Designing a nanobody against the GTP-binding protein EngB

The target is EngB from Similichlamydia: MYNLSSLFGEIRKVCDTLSPLEDERLTRHLKKPKIVLLGRSNVGKSTLLNRLCGQQLVRSSKTPGSSQAFSVFTLGHSTLLIDTPGYGFTKAPLKQKEKWTRAWNRYLDTDDPTRIFLLLIDSKVGPKEQDLASLHWLQAKQIPFLLALTKCDRSTQRERKQWDTIWLSLDIPKASILPCSIKDASSWKRLRQAIGQTLSEVLHATH

The starting nanobody is: DVQLQASGGGSVQAGGSLRLSCVASQNVLDLNMMGWYRQVPGSQRERVALIEDGDEYYAGSVEGRFTISRDNAKNSIYLQMNNLKPEDSAVYYCRAYLFAGYWGQGTQVTVSS

Computed backbone of the complex, before any changes:
């Protein structure tokens, strides 16, 4: 098993950037495995990170111009955490949104075999158009990903099961779908283990 | 990573049968989900059959005629296709999912009327 204590250690911010694969501040980190967070605004990223790592992350809202950029952190000794702006309706200026879209598309088009994606989906709301577009793209590019179903403490099992047909239609294995609840400590342990396993396979899948 | 080799395609008259095989480079027991897809030129690939933890799923157009199975000793999955129809003609691909989806090379199935 991947060493989870070294994976989910201290989080330290490195930079905000539109060019995470080319930014000089990240040169020493380029070969590190990367966890890329995706999801709609308010999907529960802050809670997830607090539960995974025991730390709160002060994100881009207080850094000028950083609300529409990649936020890059070191996670423990050997891993990068890359946070993306929540997608959905936003008040960011149009020019800033356009710069983000170009940067995102460039990042998606560039091969990086060391990254995995963690897509957060509110378990009661379910997947929306942008979530589905992300899933189709990840599958088309054969990029490893996991689904974290967030806020399961606020949804019933019946509400969550209504999405099972969608996951099956997208060929998403049950093992890749991780329900997360602030009322269930073992749910966060399972998510950490799935992330560690996925990263271990990415690191060892060079041949 | 996972390498998949599909075989068993060929030509058959309508009403006939074929069995497709897909051999995986990894132990089949380590794969979370496996399936068969098909593609007619100019169209997107469509899912035909899927197996996950013993559960089998089929496209409506093939249900009752096709059967997916696996043989752990031979590190293989199969698609038994019975009562074949001209509309089943396609290139058939196997797919396996570990932490991402992997595709095998296709095998051609041609069903003549």
């Amino acid at each position: 098993m991947y060493n989870l204590s070294s994976l989910f250690g201290e989080i330290r911010k490195v930079c905000d950037t539109l060019s995470p694969l080319e930014d000089e501040r990240l040169t020493r980190h380029l070969k590190k495995p990367k966890i890329v967070l995706l999801g709609r605004s308010n999907v529960g990223k802050s809670t997830l990170l607090n539960r995974l790592c025991g730390q709160q992350l002060v994100r881009s809202s207080k850094t000028p111009g950083s609300s529409q950029a990649f936020s890059v952190f070191t996670l423990g000794h050997s891993t990068l955490l890359i946070d993306t702006p929540g997608y959905g309706f936003t008040k960011a200026p149009l020019k800033q949104k356009e710069k983000w879209t170009r940067a995102w598309n460039r990042y998606l088009d560039t091969d990086d075999p060391t990254r995995i994606f963690l897509l957060l989906i509110d378990s009661k709301v379910g997947p929306k158009e942008q979530d589905l577009a992300s899933l189709h793209w990840l599958q088309a590019k054969q990029i490893p990903f996991l689904l974290a179903l967030t806020k399961c403490d606020r949804s019933t099992q019946r509400e969550r099961k209504q999405w099972d047909t969608i996951w099956l239609s997208l060929d998403i294995p049950k093992a890749s779908i991780l329900p997360c609840s602030i009322k269930d400590a073992s749910s966060w342990k399972r998510l950490r283990q799935a992330i560690g396993q996925t990263l271990s396979e990415v690191l060892h899948a060079t041949h | 990573d996972v390498q998949l080799q599909a075989s068993g395609g060929g030509s058959v008259q309508a009403g006939g049968s074929l069995r497709l095989s897909c051999v995986a480079s990894q132990n089949v027991l380590d794969l979370n989900m496996m399936g068969w897809y098909r593609q007619v030129p100019g169209s997107q690939r469509e899912r035909v059959a899927l197996i996950e933890d013993g559960d089998e799923y089929y496209a409506g157009s093939v249900e009752g005629r096709f059967t997916i199975s696996r043989d752990n000793a031979k590190n293989s999955i199969y698609l038994q296709m019975n009562n074949l129809k001209p509309e089943d003609s396609a290139v058939y691909y196997c797919r396996a999912y570990l932490f991402a989806g992997y595709w095998g090379q296709g095998t051609q199935v041609t069903v003549s009327s």

The site includes a target stretch from Leu168 to Ser176, mixing nonpolar side chains with acidic Asp171 and basic Lys174. Nearby lie Pro144, Leu146 and a helical surface bearing Ala194, Gln197, Thr198 and Glu201. Numbering is sequential along each chain, not an antibody scheme, so any residue above 113 is the target's.

All structures and binding effects here come from prediction rather than measurement. Each step mutates the incumbent, the best binder so far.

Problem: How does Leu50→Tyr/Glu52→Gln/Arg95→Lys, spanning CDR2 and CDR3, compare with the start?

Solution: It ranks worse. Neither it nor the starting nanobody can be placed reliably on the target, so contacts cannot explain the difference.

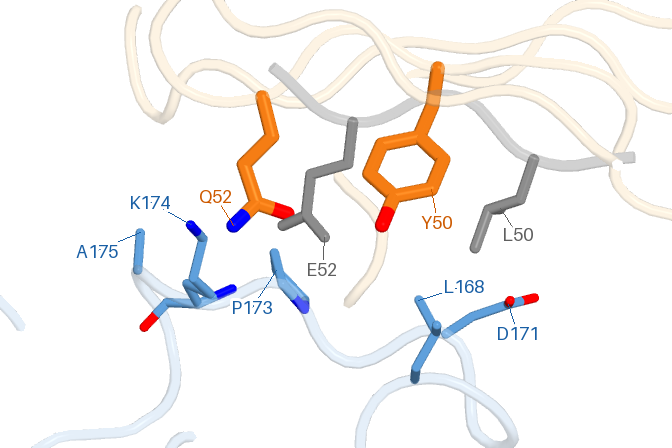
Glu52→Gln/Leu50→Tyr near target Leu168, Pro173 and Lys174, with old side chains gray, new ones orange and target residues blue. Each close-up shows one of several predicted models, with close polar atoms joined by dashes; the text goes by what most predictions agree on, which may be fewer bonds.

Problem: What does an aromatic ring in CDR1, Asn32→Phe, do?

Solution: The mutation is computed to be unfavorable. The binding geometry stays uncertain and offers no explanation.

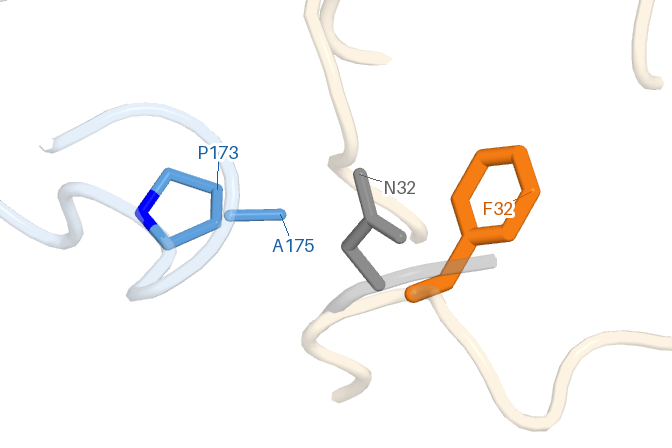
Asn32→Phe with target Pro173 and Ala175.

Problem: How does Asp55→Glu/Tyr57→Phe/Tyr97→Glu fare?

Solution: It ranks worse, and the start remains the incumbent. Two conservative CDR2 changes accompany a new negative charge in CDR3, but there is still no dependable complex to interpret.

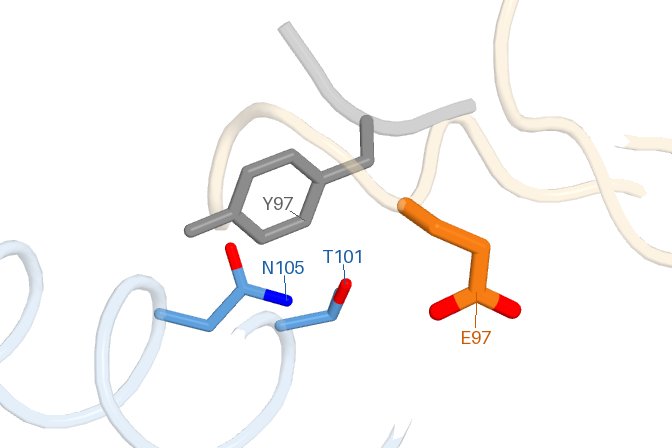
Tyr97→Glu with target Thr101 and Asn105, the old binder overlaid on the new pose.

Problem: What follows from Asn32→Phe/Tyr97→Lys/Phe99→Tyr?

Solution: The design ranks better and becomes the incumbent, now with a defined pose. In CDR3, Lys97 forms a salt bridge with target Asp171, hydrogen-bonds to its backbone and rests against Pro173. Tyr99 lies against Leu146, Ala175, Ala194, Gln197 and Glu201, a mixed surface that plausibly suits a ring with a polar tip. Phe32 makes no lasting contact and was unfavorable alone, so the CDR3 pair is the likelier cause, though neither mutation is isolated.

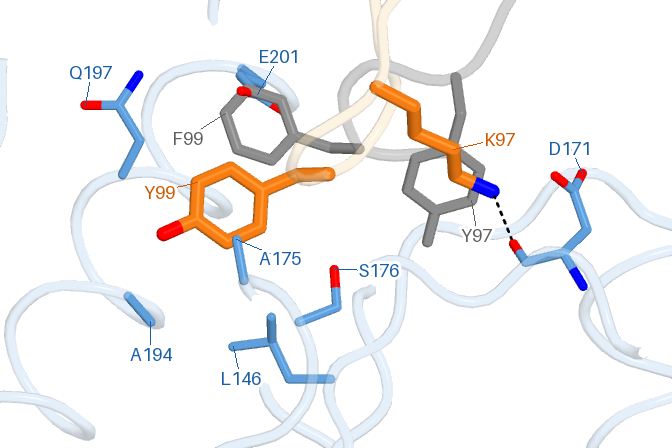
Phe99→Tyr/Tyr97→Lys with target Leu146, Asp171, Ala175, Gln197 and Glu201.

Problem: What happens when Glu56→Leu removes a charge from CDR2?

Solution: The ranking is essentially unchanged, and the incumbent stays. Either side chain only grazes target Leu168, which suggests a peripheral position.

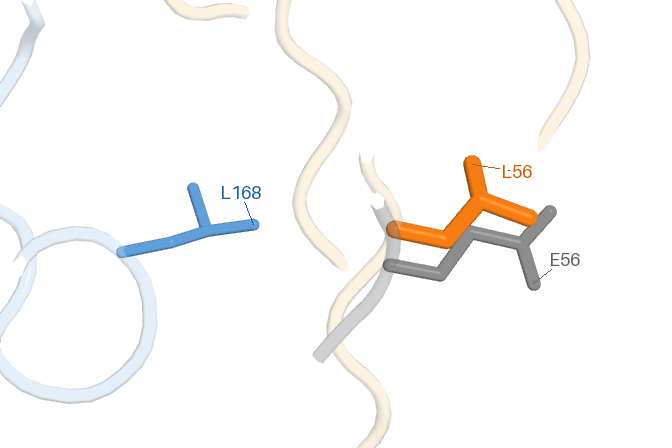
Glu56→Leu with target Leu168.

Problem: Where does Tyr57→Phe/Arg95→Ile/Tyr99→Leu rank?

Solution: Far worse, and the pose becomes uncertain. In the incumbent, Tyr57 leans on target Leu168 and Ser169, Arg95 pairs with Asp171, and Tyr99 covers the helical surface. Isoleucine cannot form a salt bridge and leucine lacks a broad ring, so either loss could contribute.

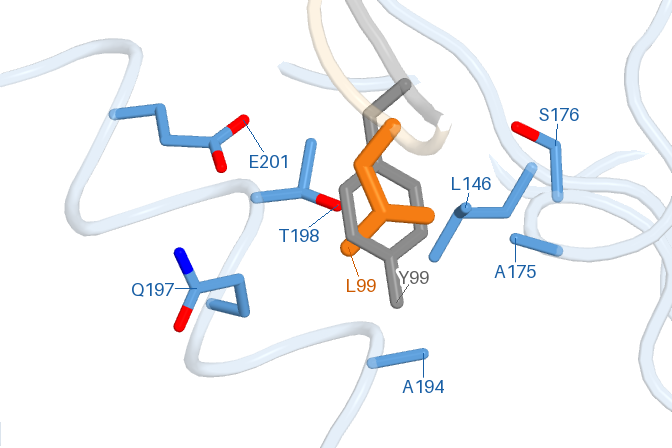
Tyr99→Leu with target Leu146, Ala175, Gln197 and Glu201.

Problem: How does CDR2 respond to Glu52→Ile/Asp53→Glu/Tyr57→Thr?

Solution: The design ranks worse, with no reliable placement. Before, Glu52 lay against target Pro173 and Lys174 and hydrogen-bonded to the lysine's backbone, while Asp53 paired with its charge. Isoleucine's side chain cannot hydrogen-bond, one possible cause among the three changes.

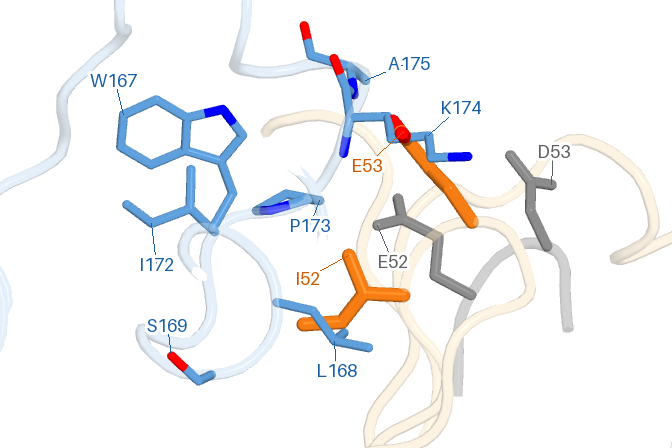
Glu52→Ile/Asp53→Glu overlaid on the earlier pose, with target Leu168, Pro173 and Lys174.

Problem: What is the effect of Leu98→Arg in CDR3?

Solution: It is computed to be favorable and is carried forward. Arginine, like leucine, touches target Ala175 and hydrogen-bonds through its own backbone to Ser176. The gain belongs to this mutation, but the unchanged contacts do not explain it.

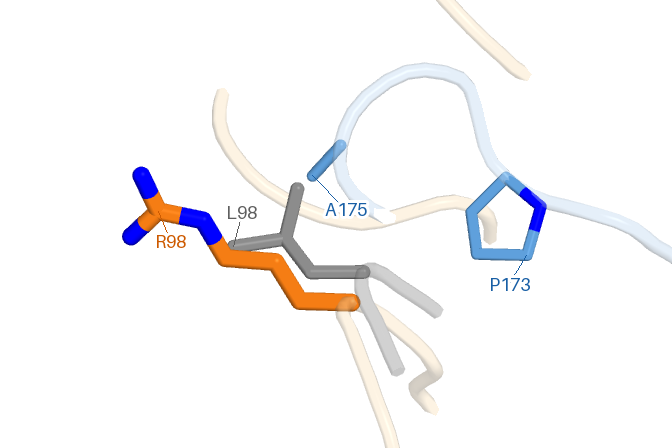
Leu98→Arg with target Pro173 and Ala175.

Problem: How does Asp53→Asn/Asp55→Glu/Gly101→Ser compare?

Solution: It ranks about level and is not kept. The salt bridge to target Lys174 moves from binder position 53 to 55, and position 101 loses its backbone hydrogen bond to Glu201. Framework Arg47 trades packing for a salt bridge to Asp171 and a bond to the Leu168 backbone, while Tyr99 gains a hydrogen bond to Gln197. Gains and losses may simply cancel.

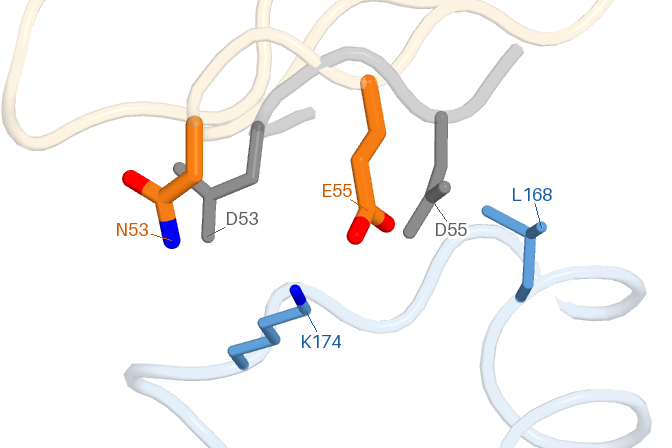
Asp55→Glu/Asp53→Asn with target Leu168 and Lys174.

Problem: What comes of Glu56→Trp/Lys97→Ser/Tyr99→His?

Solution: The modelled interface deteriorates sharply. Short, neutral Ser97 loses the salt bridge and hydrogen bond to target Asp171, and binder Arg95 loses its bridge there too. His99 keeps the tyrosine's packing partners and hydrogen-bonds to Gln197, while Trp56 stays peripheral. The lost pairing with Asp171 is therefore the leading suspect.

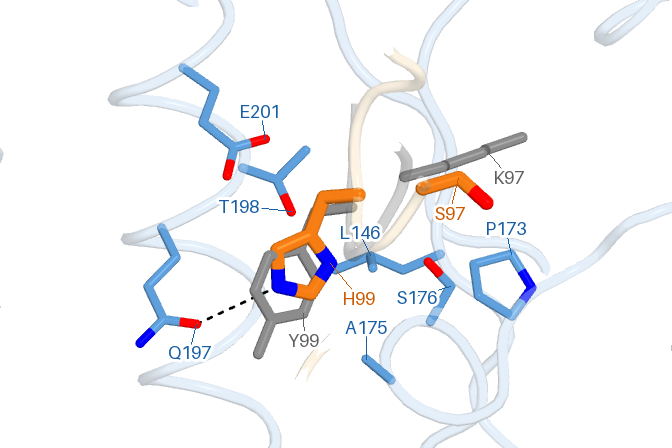
Tyr99→His/Lys97→Ser with target Pro173, Ala175, Gln197 and Glu201.

Problem: How does Met33→Tyr/Leu50→Gln/Tyr99→Leu, one mutation per CDR, perform?

Solution: It ranks far worse and has no settled pose. Met33 had fitted against target Leu168 and the Asp171 to Pro173 loop, and Leu50 against Leu168. A rigid ring at 33, a polar amide at 50 or the missing ring at 99 could each spoil the packing.

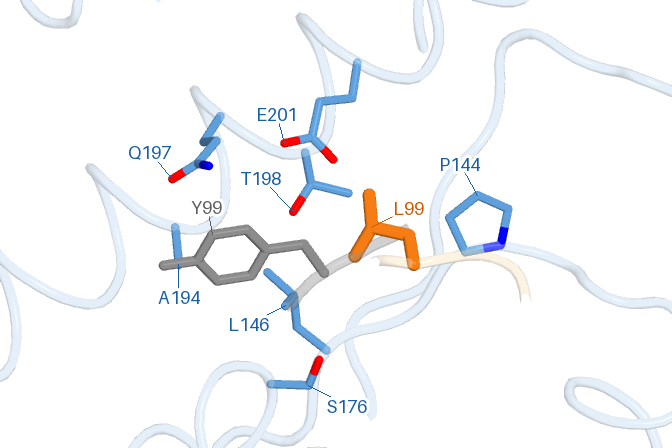
Tyr99→Leu with target Pro144, Leu146, Gln197 and Glu201.

Problem: What about Glu52→Tyr/Tyr57→Glu/Arg98→Tyr?

Solution: The combination is computed to be strongly unfavorable, and its placement is unreliable. It removes the acid that bonded to the target Lys174 backbone, swaps the ring beside Leu168 for a charge, and replaces the arginine on Ala175. Their separate costs are unknown.

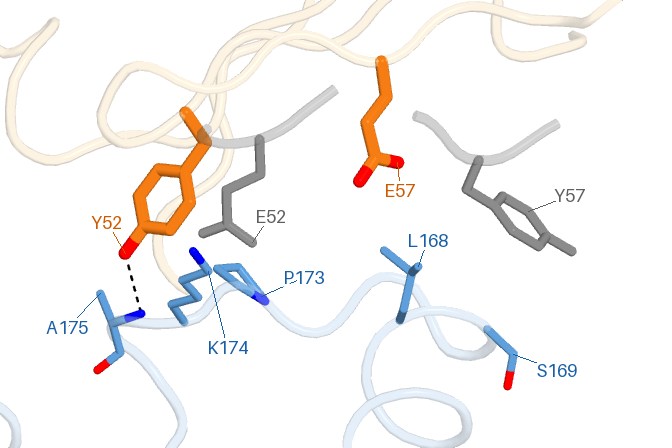
Glu52→Tyr/Tyr57→Glu with target Leu168, Ser169, Pro173 and Lys174.

Problem: Where does Leu50→Met/Tyr57→Trp/Lys97→Arg land?

Solution: The modelled interface improves, giving a new incumbent. Arg97 preserves the lysine's contacts with target Asp171 and Pro173, and its guanidinium may suit the carboxylate better. Met50 still rests on Leu168, whereas Trp57 only brushes Leu168 and Ser169. Elsewhere, binder Asp55 gains a salt bridge to Lys174, and Tyr37 stops packing against Asp171. No single mutation can take the credit.

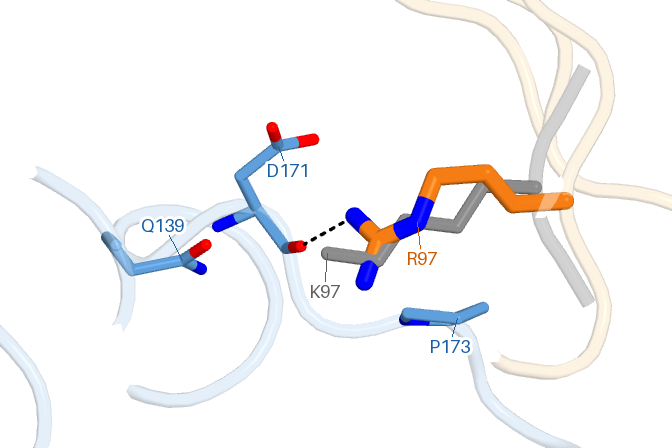
Lys97→Arg with target Gln139, Asp171 and Pro173.

Problem: How does CDR3 respond to Arg97→Gly/Arg98→Tyr/Ala100→Ser?

Solution: The design ranks far worse and cannot be positioned with confidence. Glycine has no side chain to pair with target Asp171 and may loosen the loop. Replacing Arg98, or Ala100 where it met Pro144, could add to the cost.

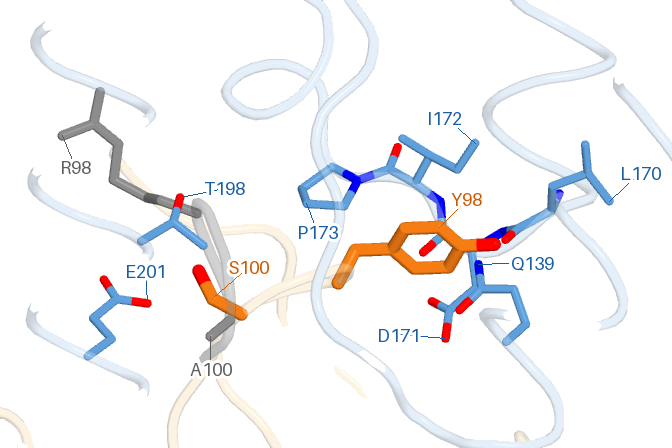
Arg98→Tyr/Ala100→Ser overlaid on the earlier pose, with target Asp171, Pro173 and Glu201.

Problem: What does Arg95→Ser/Tyr99→Arg/Tyr102→Gln do?

Solution: The modelled interface deteriorates. Arg99 hydrogen-bonds to target Gln197 and the Ala175 backbone but gives up packing against Leu146, Thr198 and Glu201. Gln102 loses the tyrosine's contact with Glu201, and Ser95 loses a marginal one with Asp171. The links from binder Asp55 to Lys174 and from Arg98 to Ser176 also disappear. The new hydrogen bonds apparently do not repay these losses.

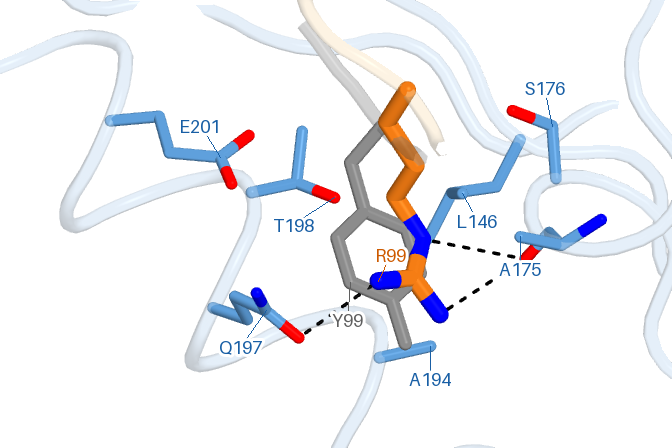
Tyr99→Arg with target Leu146, Ala175, Gln197 and Glu201.

Problem: How does Arg98→Ser/Tyr99→His/Tyr102→Leu fare?

Solution: It ranks far worse. Ser98 keeps the backbone bond to target Ser176 but no longer rests on Ala175, and the smaller His99 ring covers only Ala175 and Gln197. Target Glu201 also loses its contacts with binder positions 101 and 102. Thinner packing along CDR3 is a plausible explanation.

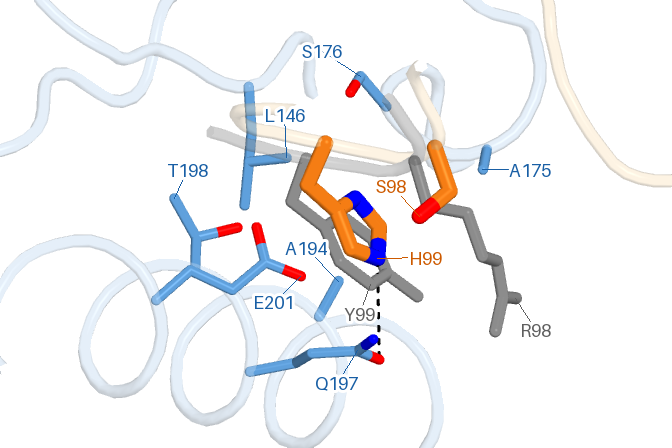
Tyr99→His/Arg98→Ser with target Ala175, Ser176, Gln197 and Glu201.

Problem: What results from Glu52→Pro/Tyr99→Thr/Ala100→Lys?

Solution: The step is computed to be highly unfavorable, leaving no trustworthy pose. Proline cannot reproduce the glutamate's hydrogen bond to target Lys174, threonine is much smaller than tyrosine, and lysine may crowd Pro144. Any of these could be responsible.

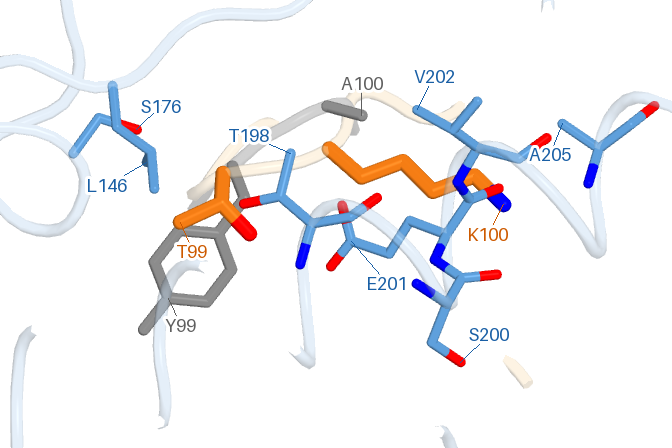
Tyr99→Thr/Ala100→Lys overlaid on the earlier pose, with target Leu146, Thr198 and Glu201.

The best design overall carries Asn32→Phe/Leu50→Met/Tyr57→Trp/Tyr97→Arg/Leu98→Arg/Phe99→Tyr. It ranks far better than the start, and confidence in its predicted interface is moderate.

Its sequence is: DVQLQASGGGSVQAGGSLRLSCVASQNVLDLFMMGWYRQVPGSQRERVAMIEDGDEWYAGSVEGRFTISRDNAKNSIYLQMNNLKPEDSAVYYCRARRYAGYWGQGTQVTVSS

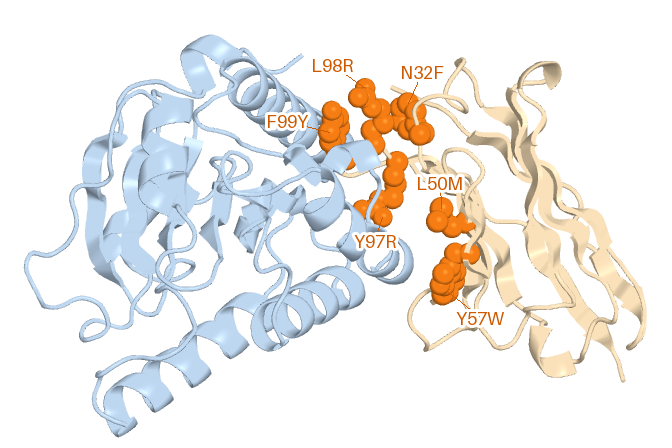
The final complex, with the target pale blue, the binder pale orange and side chains that differ from the start as orange spheres.

The predictions favor a binder whose CDR3 carries much of the interface: a long positive side chain at 97 for target Asp171, arginine over leucine at 98, and tyrosine at 99 across Ala175 and the helical surface. Small Ala100 and Gly101 offer backbone hydrogen bonds to target Glu201, with Tyr102 packed alongside. Of these preferences, only arginine at 98 rests on an isolated mutation.

Around that core, the favored designs place acids at 52, 53 and 55 near target Lys174, and flexible nonpolar side chains at 33 and 50 against Pro173 and Leu168, respectively. Framework Tyr37 and Arg47 add polar contacts to Asp171, while position 56 appears tolerant. The predictions argue against combinations that remove the positive charge at 97, replace Glu52, or trade Tyr99 for a smaller or charged side chain.